The target is a DUF2249 domain-containing protein from Pseudomonadota.

Target sequence: MSNAASVIDVRTIAPFERHARIFGQLDALAAGQSLQIVNDHDPVPLHMQLEGRAPGQFQWTYLRSGPDLWQIEITKKATAQAEDSCCSGGACCG

Starting minibinder: GPPPVPLPPSMANVAEMAEFLAYDYVNNGLSEERMRSMLAYFIRNYSEEERKLAFEYLDQLVEEYKELQ

In silico complex, binder last:
Amino acid sequence: MSNAASVIDVRTIAPFERHARIFGQLDALAAGQSLQIVNDHDPVPLHMQLEGRAPGQFQWTYLRSGPDLWQIEITKKATAQAEDSCCSGGACCG
Amino acid sequence: GPPPVPLPPSMANVAEMAEFLAYDYVNNGLSEERMRSMLAYFIRNYSEEERKLAFEYLDQLVEEYKELQ
Repeated sequence: MSNAASVIDVRTIAPFERHARIFGQLDALAAGQSLQIVNDHDPVPLHMQLEGRAPGQFQWTYLRSGPDLWQIEITKKATAQAEDSCCSGGACCG
Repeated sequence: GPPPVPLPPSMANVAEMAEFLAYDYVNNGLSEERMRSMLAYFIRNYSEEERKLAFEYLDQLVEEYKELQ
């Protein structure tokens, strides 16, 4: 079932592969699907980069908040918030 | 080249920031000046020793990531 969250345990992945894996998976999410990140620290830089590149498109939820294990769920919204280009594209839906 | 020396656990967010900045420098057109300025700002309240470790880690990552691309 494609509604199950994918899980990336970044503790087992080389840092170079983490960026590609995480953003590759985020790009593949359909609306309502989630990616879970398991980490040994609060991934503040990931959160900052996600909000910078895709503001309002994802829900960030802490499932665990340390101190030794951090688990975050990132859910793709069914959103048009950052994709509300209907008005910016010159054609309004209604 | 040799693998990057890991930063202490107390600097885990610094390590992650450096990892993302180095990746963006090598793969996504971030300038070296911007990369270094952003890290410097992120760690501005760390000790001199910690800031030195952070930049050494960043430099090692850049070299590693150029090999991986």

All structures and outcomes here are computed, from comparisons of predicted complexes, and none is measured.

## Variant 1: Y65F

With Y65F in place, the target is predicted to be engaged better than by the starting design. Tyr65, on the binder's third helix, packs against target Pro15 and Phe16 and hydrogen bonds to the Phe16 backbone. Phenylalanine keeps only the Phe16 packing, and binder Glu16 stops packing on target His41. The hydroxyl seems dispensable, though these losses do not explain a gain. Y65F becomes the baseline.

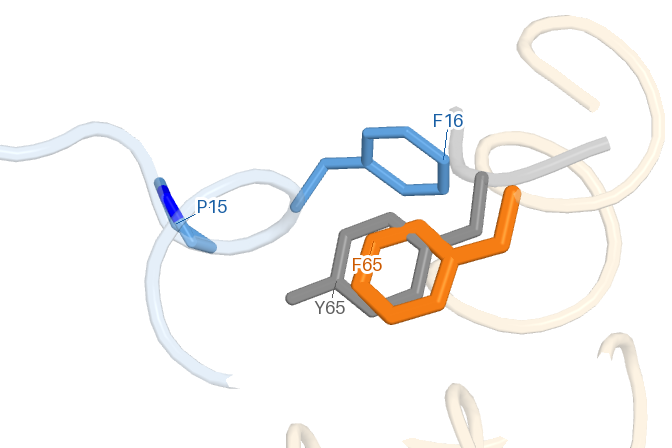
Y65F beside target Pro15 and Phe16, with the old side chain gray, the new one orange and target residues blue. Only one of the repeated predictions is pictured each time, with dashes for its possible hydrogen bonds; the text goes by what most predictions agree on, which may be fewer bonds.

## Variant 2: N13H/N27Y

After N13H/N27Y, the binder is expected to lose much affinity relative to the baseline. Both sites lie on its first helix. Asn13 hydrogen bonds to the backbone of target Asp42 and Val44 and packs on Val44 and Pro45, while Asn27 only grazes target Phe16. The variant cannot be placed reliably. A ring may fit poorly at position 13, but the two substitutions cannot be separated.

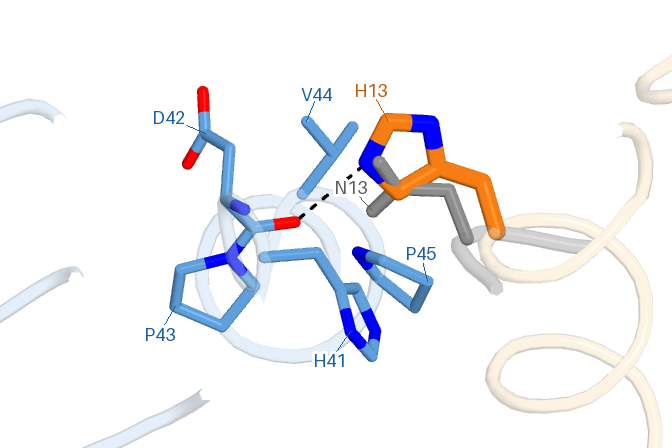
N13H with target residues His41 through Pro45.

## Variant 3: E19Y

Predicted binding by the E19Y variant trails the baseline badly. Glu19, on the first helix, packs on target Pro15 and forms a salt bridge with Arg18. Tyrosine keeps Pro15 and adds target Phe16, which binder Glu64 now also touches. However, the salt bridge goes, and binder Glu16 loses its contacts with target Pro43 and the Leu46 backbone. Extra packing apparently cannot replace these interactions.

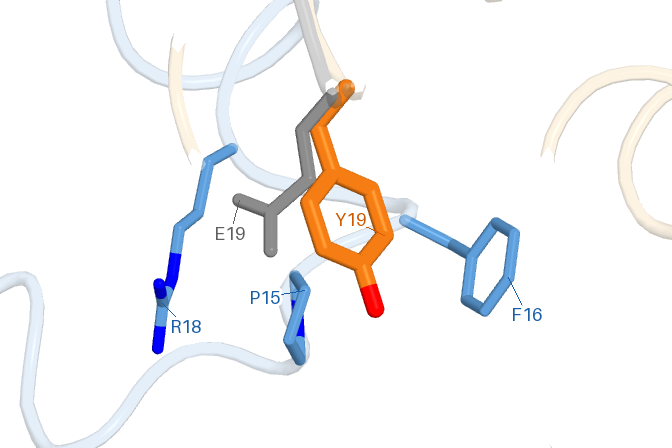
E19Y with target Pro15, Phe16 and Arg18.

## Variant 4: N28L

Modelling N28L suggests better binding. Asn28, on the first helix, just brushes target His19, and leucine is similarly peripheral, skimming His19 and Arg53. Binder Glu16 regains its packing on target His41. The local contacts explain little, though leucine's greater helix propensity may help. N28L joins the baseline.

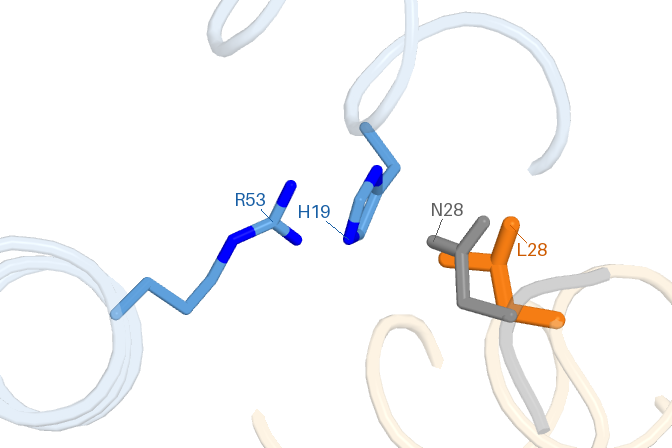
N28L with target His19 and Arg53.

## Variant 5: L61F

Per the model, L61F probably lowers affinity sharply. Leu61, on the third helix, has no consistent contact with the target, yet phenylalanine here leaves the binding mode uncertain. The larger ring may disturb how the binder's own helices pack.

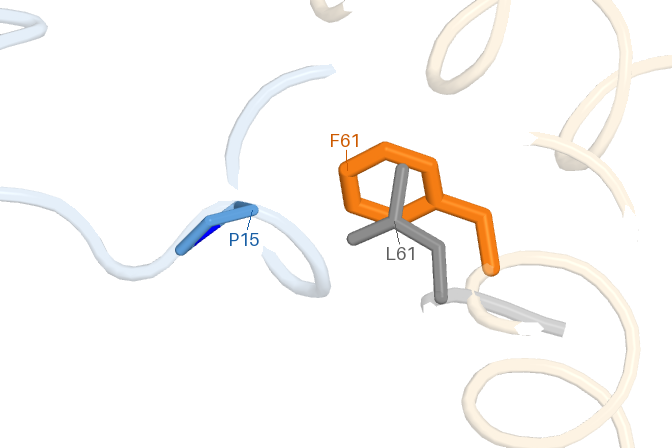
L61F with target Pro15.

## Variant 6: F65M

Checked in silico, F65M looks like a downgrade. In the current baseline, binder Phe65 packs on both Pro15 and Phe16 of the target. Methionine reaches only Phe16, although binder Tyr23 picks up target Ala20. A rigid aromatic ring probably suits this patch better than a flexible chain.

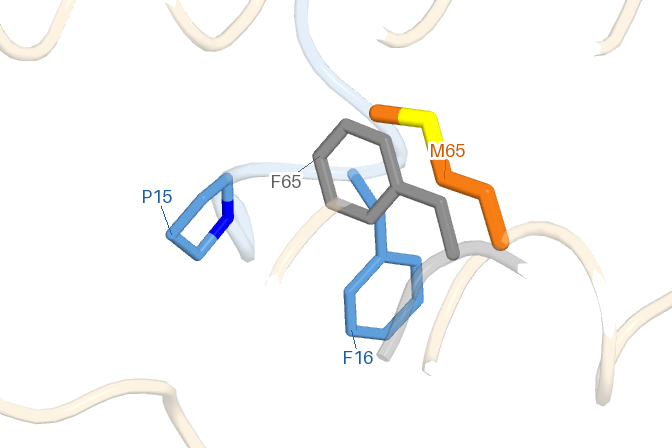
F65M with target Pro15 and Phe16.

## Variant 7: N13Q

With N13Q in place, the modelled binder engages the target better than the baseline does. Glutamine retains asparagine's hydrogen bond to the target Asp42 backbone and its packing on Val44 and Pro45. It gives up the Val44 hydrogen bond and adds packing on His41. The extra methylene plausibly lets the amide lie more comfortably along this loop. N13Q is carried forward.

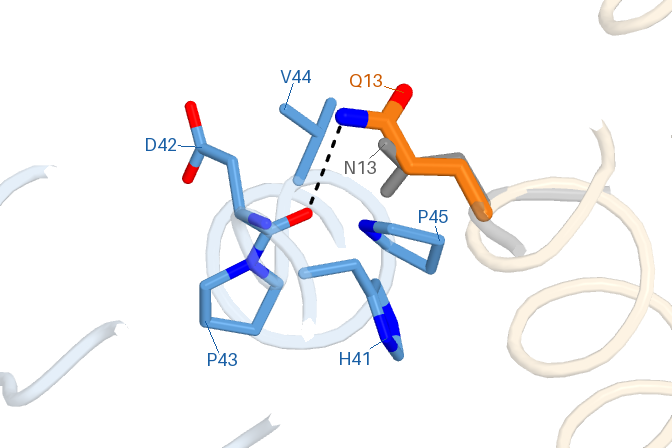
N13Q with target residues His41 through Pro45.

## Variant 8: F20Y

After F20Y, predicted affinity is about level with the baseline. At this first-helix position, both rings pack on target His19, Pro45, Leu46 and Gln49. The hydroxyl seems to be accommodated without finding a partner, and the baseline keeps Phe20.

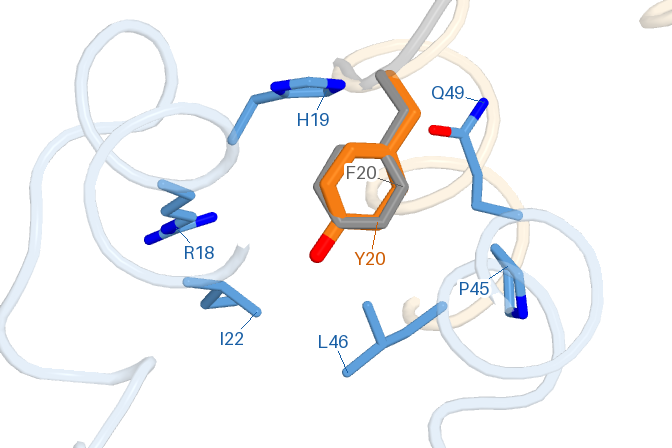
F20Y with target His19, Pro45, Leu46, Gln49 and nearby residues.

## Variant 9: Y23H

Computed binding by the Y23H variant falls far short of the baseline. Tyr23, on the first helix, packs on target Phe16 and His19. Histidine still packs on His19 and adds a hydrogen bond to it, but loses Phe16. Covering that exposed hydrophobic ring seems to matter more than the new bond.

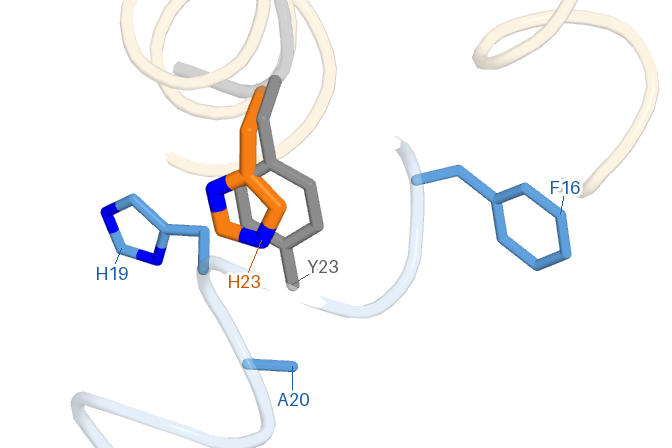
Y23H with target Phe16, His19 and Ala20.

## Variant 10: F20H/D24T

The prediction for F20H/D24T suggests better binding. Binder His20 hydrogen bonds to target His19 and packs on His19 and Gln49, giving up phenylalanine's contacts with Pro45 and Leu46. One turn along, binder Asp24 hydrogen bonds to target His19 and Gln49, whereas threonine only grazes His19. Elsewhere, binder Tyr23 gains target Ala20 and binder Gln13 loses target His41.

Position 20 in effect takes over the hydrogen bond to His19, which may spare the cost of desolvating an aspartate. Neither substitution can be credited alone, and both enter the baseline.

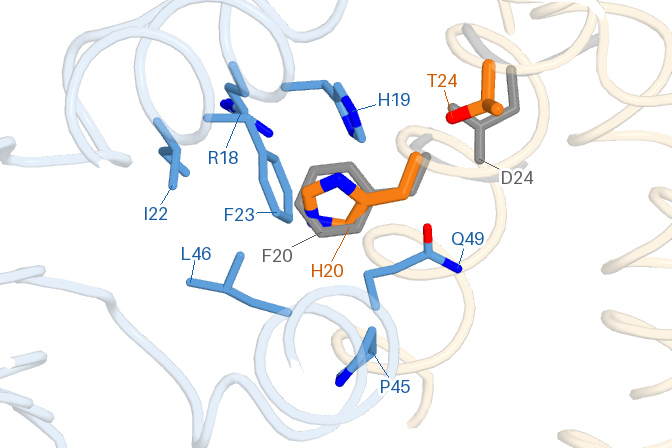
F20H/D24T with target His19, Pro45, Leu46, Gln49 and nearby residues.

## Variant 11: E16M/Y23I

According to the model, E16M/Y23I probably cuts affinity severely. Glu16, on the first helix, hydrogen bonds to target His41 and the Leu46 backbone while packing on His41, Pro43 and Pro45. Binder Tyr23 covers target Phe16, His19 and Ala20. No dependable complex emerges for the variant. Losing either the carboxylate or the aromatic ring could be responsible.

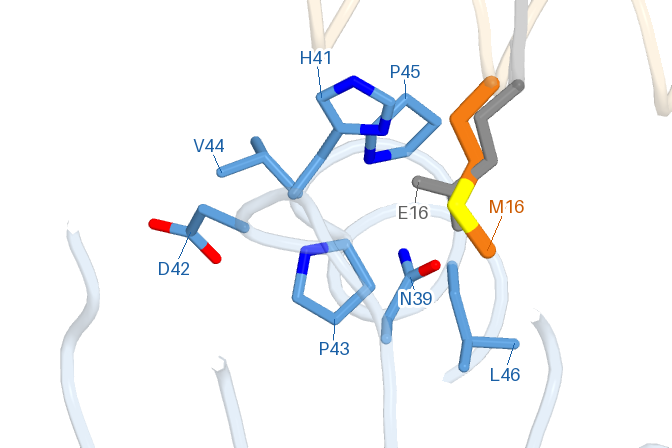
E16M with target Asn39 and His41 through Leu46.

## Variant 12: L68A

In silico, L68A looks like a step down. Leu68, near the end of the third helix, packs on target Phe16. Alanine still touches it, but a methyl group presumably buries less of the ring.

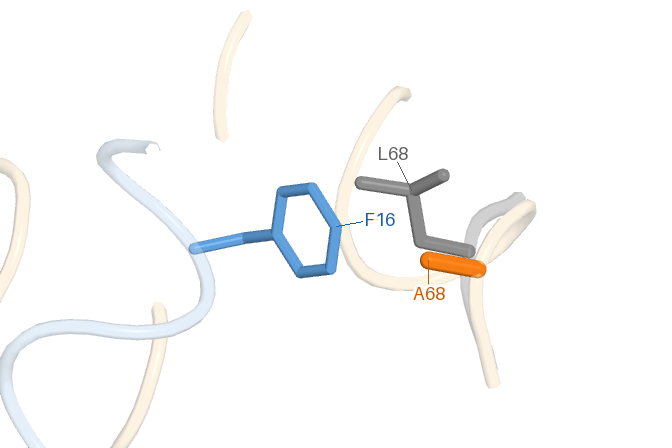
L68A with target Phe16.

## Variant 13: E16Q

With E16Q in place, predicted engagement is far worse than the baseline's, and the binder has no well-defined placement. Glutamine is nearly glutamate's shape, but is neutral and trades an acceptor oxygen for a donor. The hydrogen bonds to target His41 and the Leu46 backbone therefore probably depend on the carboxylate.

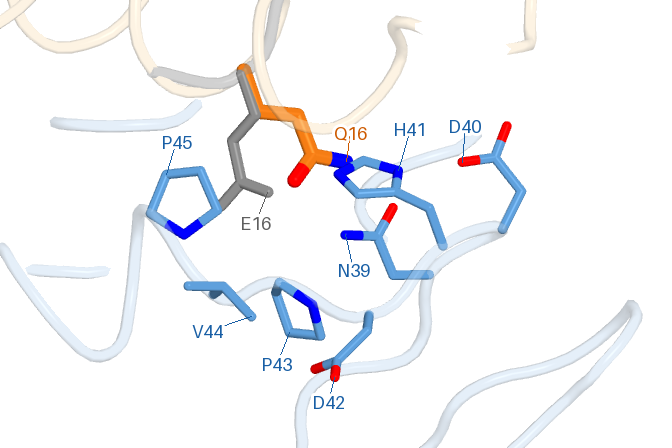
E16Q laid onto the earlier design's pose, with target Asn39 through Pro45.

## Variant 14: E16K

After E16K, the binder is expected to show a large loss in affinity, again without a reliable pose. Lysine reverses the charge and cannot accept hydrogen bonds from target His41 or the Leu46 backbone. Together with the glutamine and methionine variants, this points to a need for an acid at binder position 16.

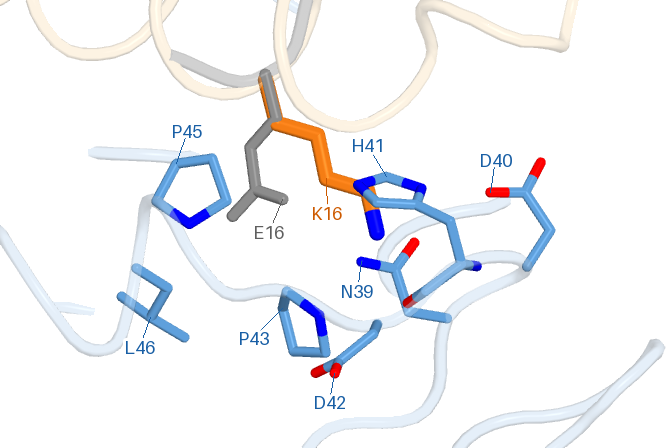
E16K laid onto the earlier design's pose, with target His41, Pro43, Pro45, Leu46 and nearby residues.

## Variant 15: Q13I/H20F

Modelled binding by the Q13I/H20F variant lags far behind the baseline, and its position on the target is uncertain. Isoleucine removes the amide that bonds to the target Asp42 backbone, and phenylalanine cannot make the hydrogen bond to target His19. Earlier baselines carry Phe20, which casts suspicion on Ile13, but they also have Asp24, so the cause stays open.

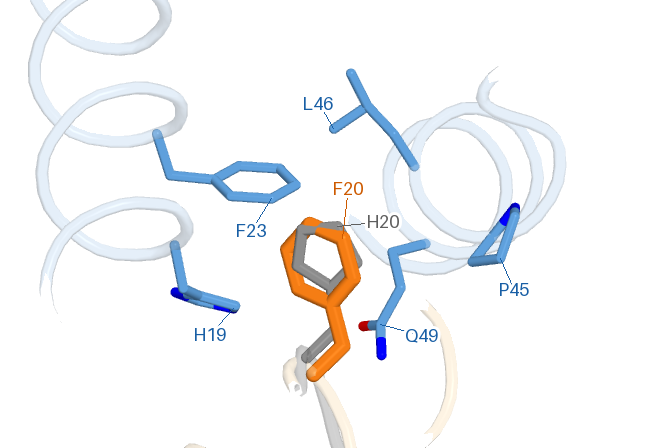
H20F with target His19, Phe23, Pro45, Leu46 and Gln49.

## Variant 16: A12R/F65M

Modelling A12R/F65M suggests much poorer binding. Ala12, on the first helix, packs on target His41. Arginine keeps that contact and adds packing and a salt bridge with target Asp40, while binder Glu16 stops packing on His41. Binder Met65 again touches target Phe16 but not Pro15. F65M alone is unfavorable on an earlier baseline, so arginine's share is unclear, but its salt bridge does not rescue the pair.

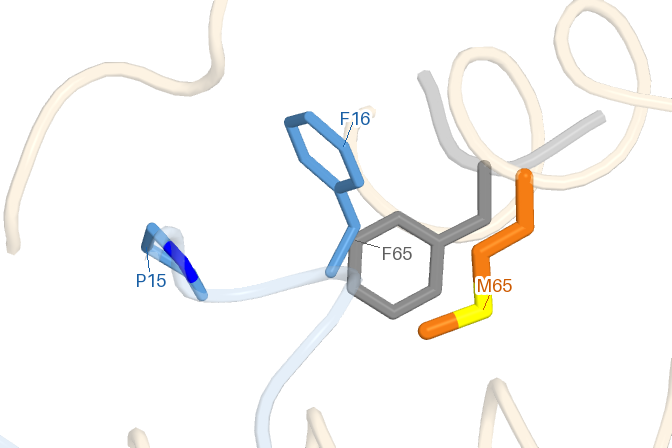
F65M with target Pro15 and Phe16.

## Variant 17: A12T

Per the model, A12T probably weakens affinity greatly. Threonine packs on target His41 as alanine does, but across the interface binder Tyr23 and Leu68 lose target Phe16, and binder Phe65 loses target Pro15. The branched side chain may tilt the binder or strain its first helix.

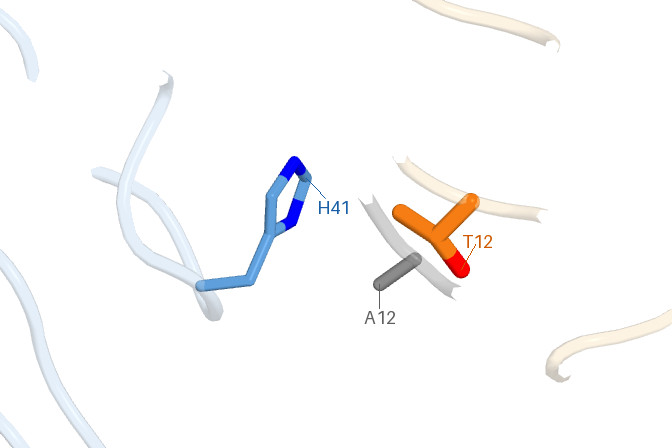
A12T with target His41.

## What the target wants

The best design is variant 10, which carries N13Q/F20H/D24T/N28L/Y65F. It is predicted to bind far better than the starting design, with a confidently modelled interface.

Final sequence: GPPPVPLPPSMAQVAEMAEHLAYTYVNLGLSEERMRSMLAYFIRNYSEEERKLAFEYLDQLVEEFKELQ

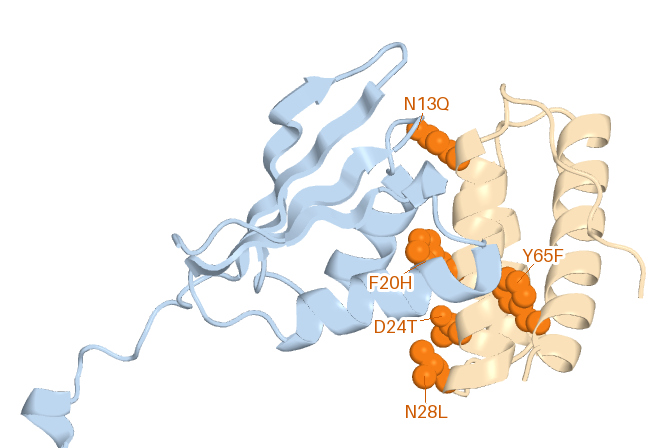
The final complex, with the target pale blue, the binder pale orange and side chains that differ from the start as orange spheres.

Along the target's His41 to Leu46 stretch, the predictions favor glutamate at binder position 16, glutamine at 13 and a small alanine at 12. Binder Met17 and Phe42 add hydrophobic packing on target Pro45 and Met48, though neither is varied here.

Around target Pro15 and Phe16, they favor broad aromatic and hydrophobic cover from binder Tyr23, Phe65 and Leu68, with Glu19 pairing with target Arg18. Near target His19, they favor binder His20 together with Thr24, and leucine at the peripheral position 28.

The predictions argue against removing the acid at binder position 16 or 19, reducing the cover on target Phe16, branching at position 12, or placing a bulky ring at 61. A new hydrogen bond or salt bridge does not compensate in the variants where that packing is lost.